# A nanobody against 6-carboxy-5,6,7,8-tetrahydropterin synthase

Target, the Phycisphaerae enzyme (possibly one domain of it): MYEATIEKTFSAAHALRLPDGTLEPLHGHDWLIKVTVASEGLDEIDTVMDFHKLQDLVEQRIAPWRNQNLNAVAPFANKNGELTVNPSAERVAEQIAWTISGQIPDQVWLKEVSVGEAVGCTARYRP

Starting nanobody: QVQLQESGGGLVQAGGSLRLSCAASGNISSINVIGWYRQAPGKEREFVAAITSEGNIGYADSVKGRFTISRDNAKNTVYLQMNSLKPEDTAVYYCASNFGRYWGQGTQVTVSS

Here is the predicted structure of the unmutated complex.
């Protein structure tokens, strides 16, 4: 088994709805995304998959979020602009995992997405 | 090993409904997420919906409000109820487990105008 990892960053703001129903203050992060893919064998040039393709797939998912308030964009907000899913690091990781899994090569699968919102503060989403 | 078998595809008129099934067999305890993906002719395969073993559900924006994913644990089967179908929903629908580790063979859905 072989694994390959790419990293990307993006800036965005968010605020989580707390258990009492109130929003925490809106704040921003430089979000660190790490995506790990795996395969049993290697492709025709002895790689898991093309790193640039993997970076482009992640970029396509995160591009609508760059420099935005995540509370106001899909999939965290509905069509009326109402927050329906907290834009936590865990939900960001989940969205990346679900969307990119269909477009990686068939012999490759997604092993992990990790999302860091600050140094030492990382959420990971795995199968 | 996990095996996935889709069923329920077919031809339907716009506005109609279909229900797809994904039956899982083999090492069932290793399955943490089952998702539906679709590929229209000449397009990349895209995410449709997913359900996790913990019961978390997600949908692509293009299908929210029209499609419903559900699970029958007794039958080890995940369903995709597709309502208000549009010609743009025409595709081969695949189920996959664990972020593309295992794929079914696909089932054709054709929505006529």
């Amino acid at each position: 088994m072989y694994e390959a990892t790419i990293e990307k960053t993006f800036s965005a703001a968010h605020a989580l709805r707390l258990p009492d129903g109130t929003l925490e203050p809106l704040h921003g992060h430089d979000w660190l995304i790490k995506v790990t893919v795996a395969s049993e064998g290697l492709d025709e040039i002895d790689t898991v998959m093309d790193f640039h393709k993997l970076q482009d797939l992640v970029e396509q998912r995160i591009a609508p979020w760059r420099n935005q308030n995540l509370n106001a964009v899909a999939p965290f907000a509905n069509k009326n602009g109402e927050l329906t899913v907290n834009p936590s690091a865990e939900r960001v990781a989940e969205q990346i995992a679900w969307t990119i899994s269909g477009q990686i090569p068939d012999q490759v699968w997604l092993k992990e997405v990790s999302v860091g919102e600050a140094v030492g503060c990382t959420a990971r989403y795995r199968p | 090993q996990v095996q996935l078998q889709e069923s329920g595809g077919g031809l339907v008129q716009a506005g109609g409904s279909l229900r797809l099934s994904c039956a899982a067999s083999g090492n069932i305890s290793s399955i943490n997420v089952i998702g539906w993906y679709r590929q229209a002719p000449g397009k990349e395969r895209e995410f449709v919906a997913a359900i996790t073993s913990e019961g978390n559900i997600g949908y692509a924006d293009s299908v929210k409000g029209r499609f419903t994913i559900s699970r029958d644990n007794a039958k080890n089967t995940v369903y995709l109820q597709m309502n208000s179908l549009k010609p743009e929903d025409t595709a081969v629908y695949y189920c996959a487990s664990n972020f593309g580790r295992y794929w079914g063979q696909g089932t054709q859905v054709t929505v006529s105008s």

Residues are numbered sequentially along each chain, not by an antibody scheme. All structures and binding predictions here came from computation rather than measurement.

The site combined a helical stretch of the target, including W98, S101, G102 and Q103, with strand residues W109, L110 and Y125 and the C-terminal P127. The nanobody's framework lay along the helix: Y37 met target S101 and G102, F47 met target W98, and R45 hydrogen-bonded to the backbone of target G102 while forming a salt bridge with target D106. From CDR3, F99 reached between the helix and the strands.

Each round was compared with the working design, the best one so far, which began as the starting nanobody.

## CDR3 beside target W109

Round 1 introduced R101N and gave a large predicted loss. Binder R101 had rested against target W109 and formed a salt bridge with target E40. Asparagine is short and neutral, so it can supply neither the reach nor the charge of arginine. The variant had no reliable pose, however, leaving the cause uncertain.

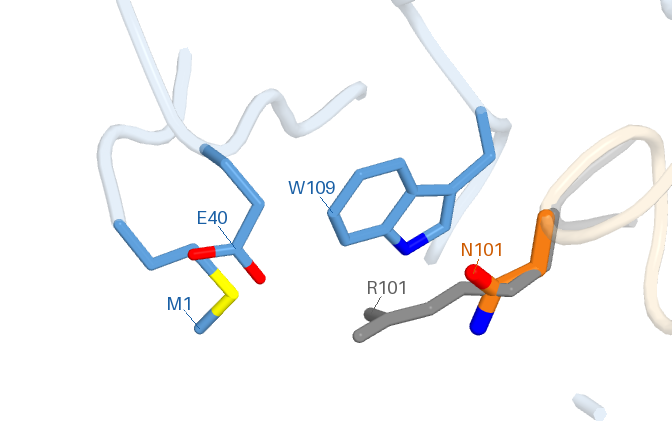
R101N near target M1, E40 and W109, with the old side chain in gray, the new one in orange and target residues in blue. In every panel, a dashed line is a polar contact in that particular model; the description keeps to bonds found in a majority of the models.

In round 2, G100F had a strongly negative predicted effect. Binder G100 had only grazed target D106, V108 and W109, and the variant could not be placed with confidence. A phenyl ring may not have fitted here, or the loop may have needed the backbone angles that glycine allows.

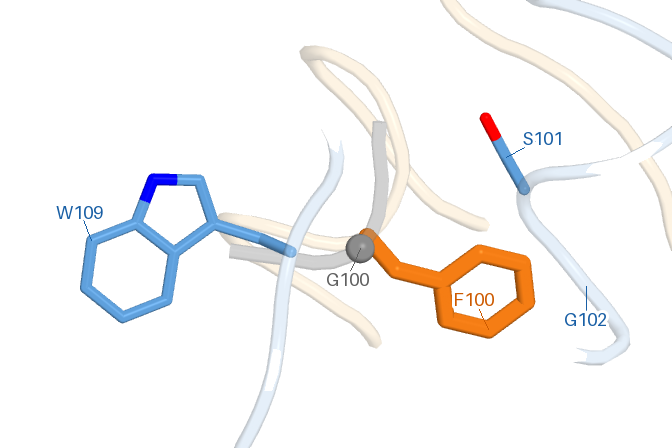
G100F with target S101, G102 and W109.

R101Y, in round 3, brought a large predicted loss. A tyrosine ring could in principle stack on target W109, though it cannot form a salt bridge with target E40. No dependable pose emerged to show any such stacking.

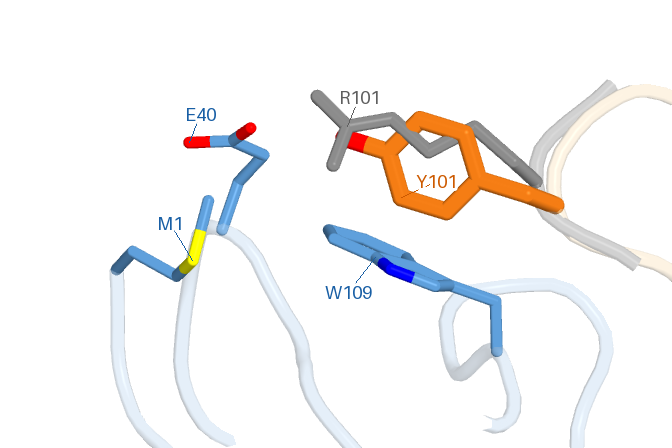
R101Y near target M1, E40 and W109, with the variant laid onto the earlier design's pose.

Round 4 combined N98D+R101L, and the predicted effect was strongly negative. Binder D98 still lay against target P127, and L101 against target W109, but the salt bridge was gone and binder F99 no longer met target R126. The pair removed a positive charge and added a negative one, and their separate costs could not be told apart.

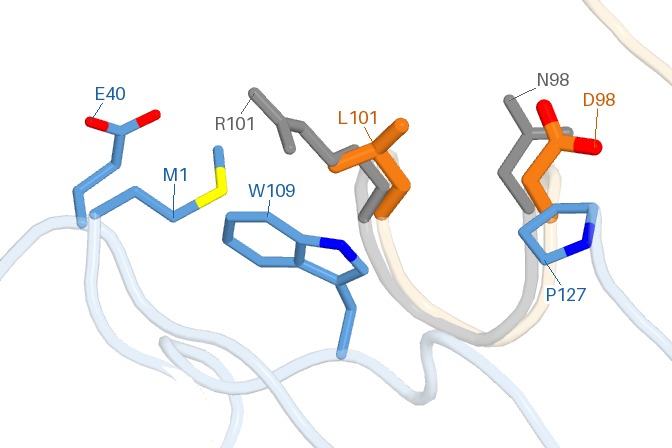
N98D+R101L with target M1, E40, W109 and P127.

With R101I in round 5 came a large predicted loss, and no trustworthy pose. Isoleucine is hydrophobic and branches close to the backbone, quite unlike the flexible arginine it replaced. Offering target W109 a greasy neighbour was apparently not enough.

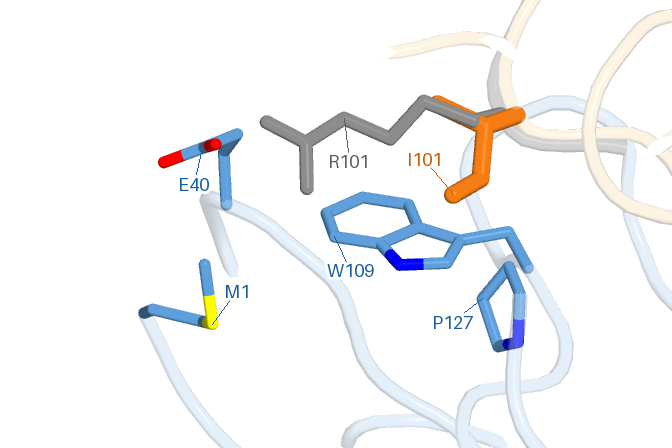
R101I near target M1, E40, W109 and P127, with the variant laid onto the earlier design's pose.

Round 6 tested V33I+R101Y and produced a large predicted loss. Binder V33, in CDR1, had made no steady contact with the target, and the variant's pose was unresolved. R101Y had behaved this way alone, so the extra methyl group at position 33 offered no evident rescue. The starting nanobody remained the working design.

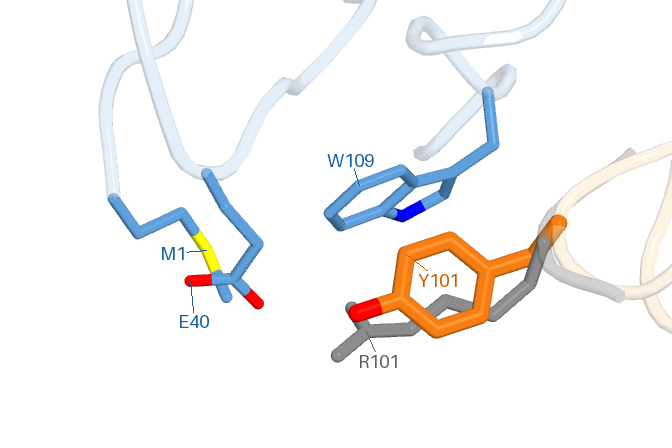
R101Y near target M1, E40 and W109, with the variant laid onto the earlier design's pose.

## CDR1 and the target's C-terminus

For N32Y+V33I, in round 7, the predicted effect was negative. Binder Y32 kept the contact that asparagine had made with target P127, and I33 just reached target Y125. Meanwhile, binder N98 and F99 both lost P127, and F99 also lost target R126. Added bulk in CDR1 may have eased CDR3 away from the target's tail, although neither substitution could be singled out.

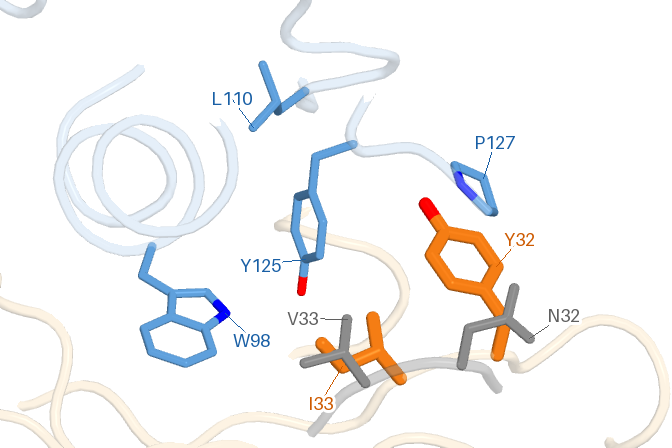
N32Y+V33I with target W98, L110, Y125 and P127.

Round 8 made the single substitution N32V, for a predicted loss. Valine sat against target P127 as asparagine had, and framework residue W103 gained a contact with target G102. These contacts did not explain the result. A nonpolar side chain beside a proline looks reasonable, but asparagine may have contributed something to the loop's own shape.

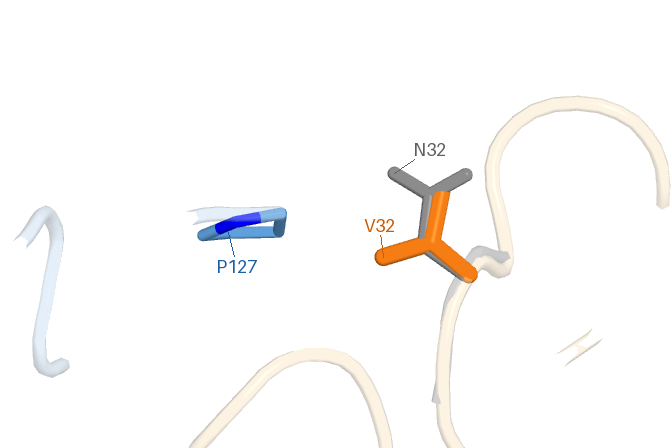
N32V beside target P127.

## CDR2, CDR3 and the target helix

I57T, in round 9, left predicted binding essentially unchanged. Both isoleucine and threonine merely brushed target W98, and binder W103 again picked up target G102. This peripheral CDR2 position seemed indifferent to a smaller, more polar side chain. The working design kept I57.

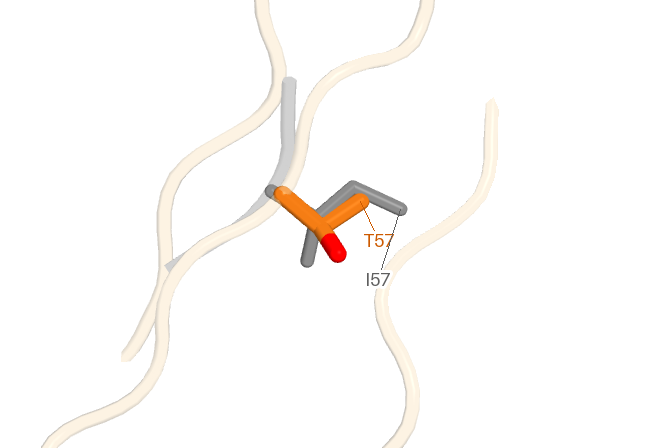
I57T, with no target residue close enough to be drawn.

Round 10 paired T52S+N98V and yielded a predicted gain. In CDR2, serine gave up the faint contact that threonine had made with target Y125. In CDR3, binder residue 98 switched from target P127 to the helix, where valine packed against target A97 and W98 and formed a backbone hydrogen bond to target S101. Binder F99 gained target K111 but lost its backbone hydrogen bond with target L110. Binder W103 gained target G102, while N32 and E44 lost target P127 and Q103, respectively.

A compact hydrophobic side chain suits the surface offered by an alanine and a tryptophan, which makes valine a plausible source of the gain. Neither substitution was tested alone, though. Both entered the working design.

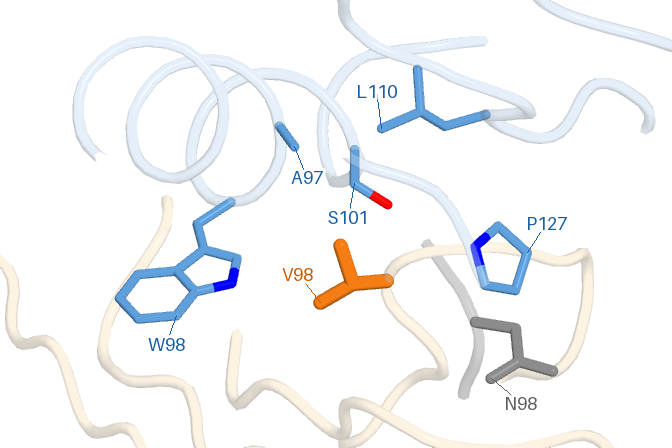
N98V with target A97, W98, S101, L110 and P127.

In round 11, A50M led to a large predicted loss. Methionine touched target W98, as alanine had, but binder V98 left target A97 and W98 for P127, and binder F47 lost target T99. New contacts from binder E44 to target Q103 and from binder K64 to the backbone of target P75 did not compensate. The longer side chain probably crowded the tryptophan and disturbed the packing around it.

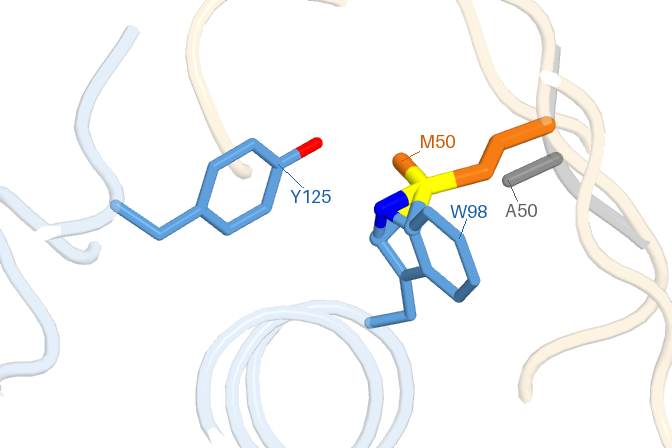
A50M with target W98 and Y125.

The predicted effect of N56T+S97R, in round 12, was negative. Binder N56 had only skimmed target R91, E94 and W98, whereas threonine hydrogen-bonded to R91 and lay against W98. Binder R97 found no steady partner, where serine had lightly touched target S101. The pose shifted, adding backbone hydrogen bonds from binder F47 and I57 to target Q103 and Q95, but binder V98 lost target A97, and F99 lost target K111 and R126. The new polar contacts may have come at the expense of CDR3 packing, with neither substitution clearly responsible.

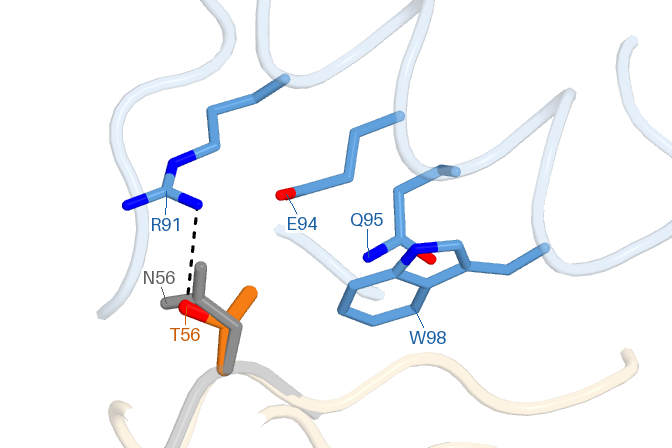
N56T with target R91, E94, Q95 and W98, with the old binder laid onto the new pose.

## CDR3 against the target strands

Round 13 tried F99L, and the predicted loss was large. Binder F99 had spanned target A97, L110, K111, Y125, R126 and P127, of which leucine retained Y125 and P127. Binder V98 also lost target A97, and R101 lost its salt bridge, despite new contacts along the helix from binder Y37, F47 and S52. Leucine is hydrophobic too, so the size and flat shape of the ring probably mattered for bridging this space.

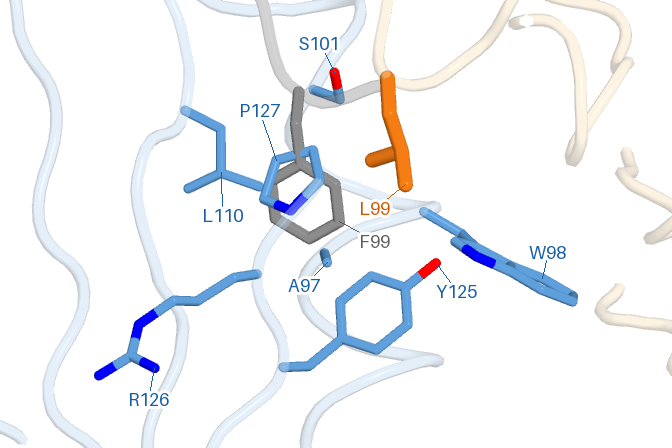
F99L with target A97, W98, S101, L110, Y125, R126 and P127.

R101P, in round 14, had a positive predicted effect. Proline abandoned the salt bridge with target E40 and only lightly touched target D106 and W109. However, binder F99 recovered its backbone hydrogen bond with target L110, and binder E44 regained target Q103, while V98 lost target A97 and F99 lost target K111.

Proline restricts the backbone and may have held CDR3 in a shape suited to pairing with the strand, something asparagine, tyrosine, isoleucine and leucine would not enforce. Those had been tried before T52S+N98V, so the background may also have mattered. Here, at least, the salt bridge was dispensable, and P101 was carried forward.

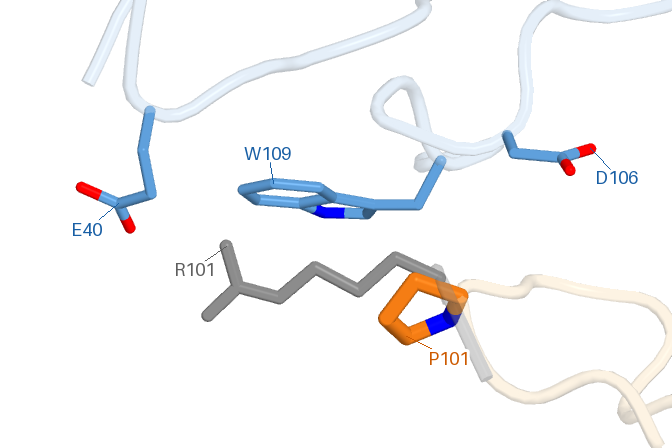
R101P with target E40, D106 and W109.

## CDR2 and CDR3 around target W98

Round 15 introduced A50P, with a strongly negative predicted effect. Proline still met target W98, but binder E44 lost target Q103, and the backbone hydrogen bond between binder F99 and target L110 disappeared. Position 50 lies on a nanobody strand, where proline removes a backbone hydrogen-bond donor and can distort the sheet. Together with methionine, this suggested a closely fitted spot with little tolerance for changes in shape.

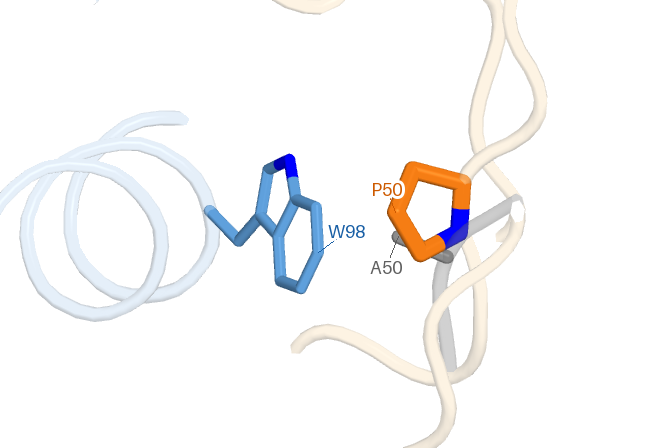
A50P beside target W98.

A50M+F99Y gave a large predicted loss in round 16. No credible pose remained to compare with the earlier contacts of binder A50 on target W98 and binder F99 on target L110, Y125, R126 and P127. Tyrosine would bring a hydroxyl group into largely nonpolar surroundings, but A50M had already been costly alone, so this said little about tyrosine itself.

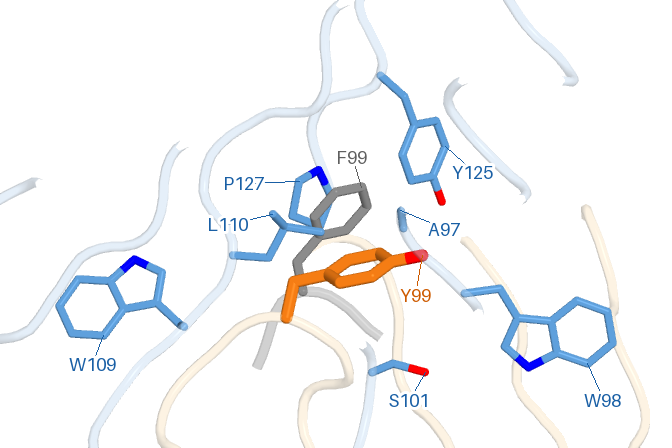
F99Y with target A97, W98, S101, W109, L110, Y125 and P127.

Round 17 tested N56R, and the outcome was a predicted gain. Where binder N56 had scarcely reached target R91 and E94, arginine packed against both, lay against target W98 and formed a salt bridge with E94. Its length and charge suited a helix face carrying an acid near an aromatic ring, with more reach than asparagine or threonine. These benefits apparently outweighed its closeness to the positive charge of target R91. R56 joined the working design.

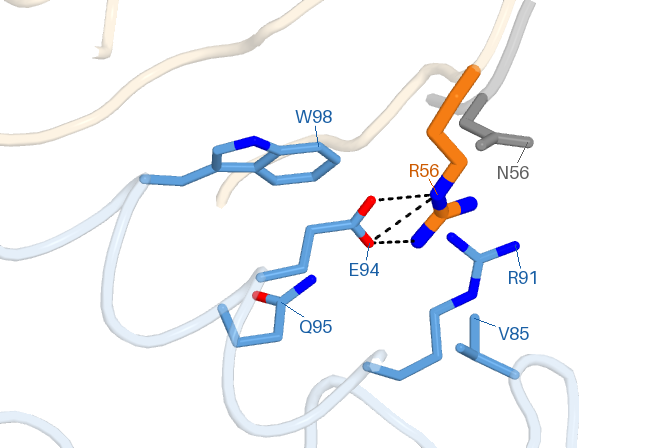
N56R with target V85, R91, E94, Q95 and W98.

In round 18, G58A+P101L resulted in a large predicted loss. Binder G58 had grazed target W98, and alanine added only faint contacts with target Q95 and T99. Binder P101, by now settled against target W109, gave way to a leucine with no steady contact. As the pose moved, binder Y37 lost target S101 and traded its hydrogen bond to the backbone of target W98 for one to G102. Losing proline's constraint would fit round 14, but the added methyl group at position 58 could also have displaced the binder.

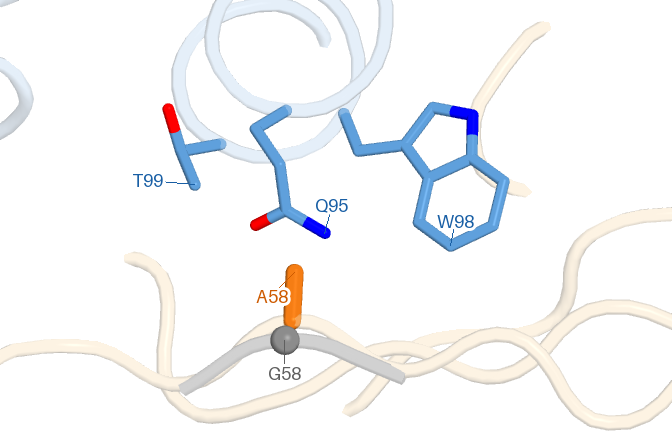
G58A with target Q95, W98 and T99, with the old binder laid onto the new pose.

F99N, in round 19, had a strongly negative predicted effect. Asparagine kept target P127 but lost target L110, Y125 and R126, along with the backbone hydrogen bond to L110. The pose changed, pulling binder R56 off target W98 and binder Y37 off target S101, and a new salt bridge between binder E44 and target K53 did not make up for it. As with leucine, a smaller side chain seemed unable to anchor the loop.

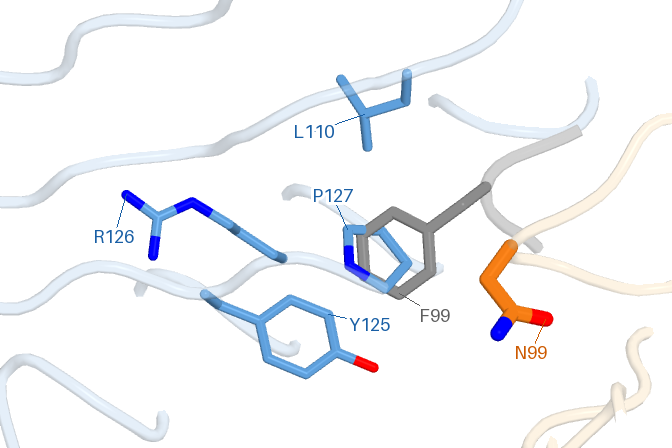
F99N with target L110, Y125, R126 and P127.

## What this target wants from a binder

The best design carried T52S+N56R+N98V+R101P. It showed a large predicted gain over the starting nanobody, and its interface was modelled with confidence.

Final sequence: QVQLQESGGGLVQAGGSLRLSCAASGNISSINVIGWYRQAPGKEREFVAAISSEGRIGYADSVKGRFTISRDNAKNTVYLQMNSLKPEDTAVYYCASVFGPYWGQGTQVTVSS

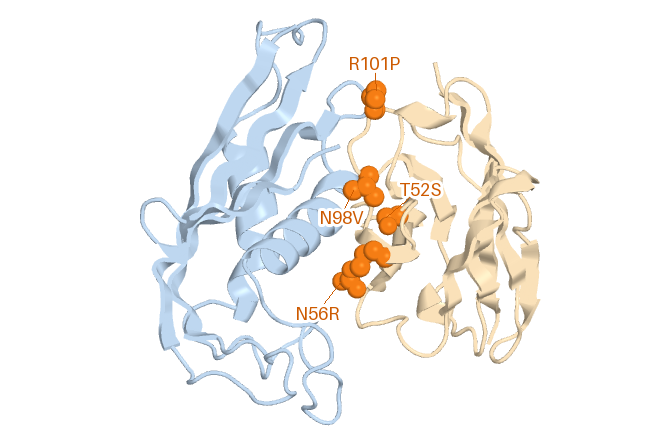
The whole final complex, with the target in pale blue, the binder in pale orange and the side chains that differ from the start as orange spheres.

The predictions favored close packing around target W98, supplied by binder F47, a small A50, a long, positive R56 that also paired with target E94, and a compact, hydrophobic V98, whose benefit was never separated from T52S. Against the strands, they favored phenylalanine at binder position 99, with its ring on target L110, Y125, R126 and P127 and its backbone bonded to L110. That anchor did best followed by G100 and a rigid P101 beside target W109.

Framework residues Y37, E44, R45 and W103 completed the modelled interface from the helix to target D106, though they and F47 were never varied. Binder position 57 tolerated threonine.

The predictions disfavored smaller side chains at binder position 99, bulk at 100, methionine or proline at 50, valine at 32, and every tested replacement for R101 other than proline. New contacts elsewhere generally did not pay off when they came with looser CDR3 packing.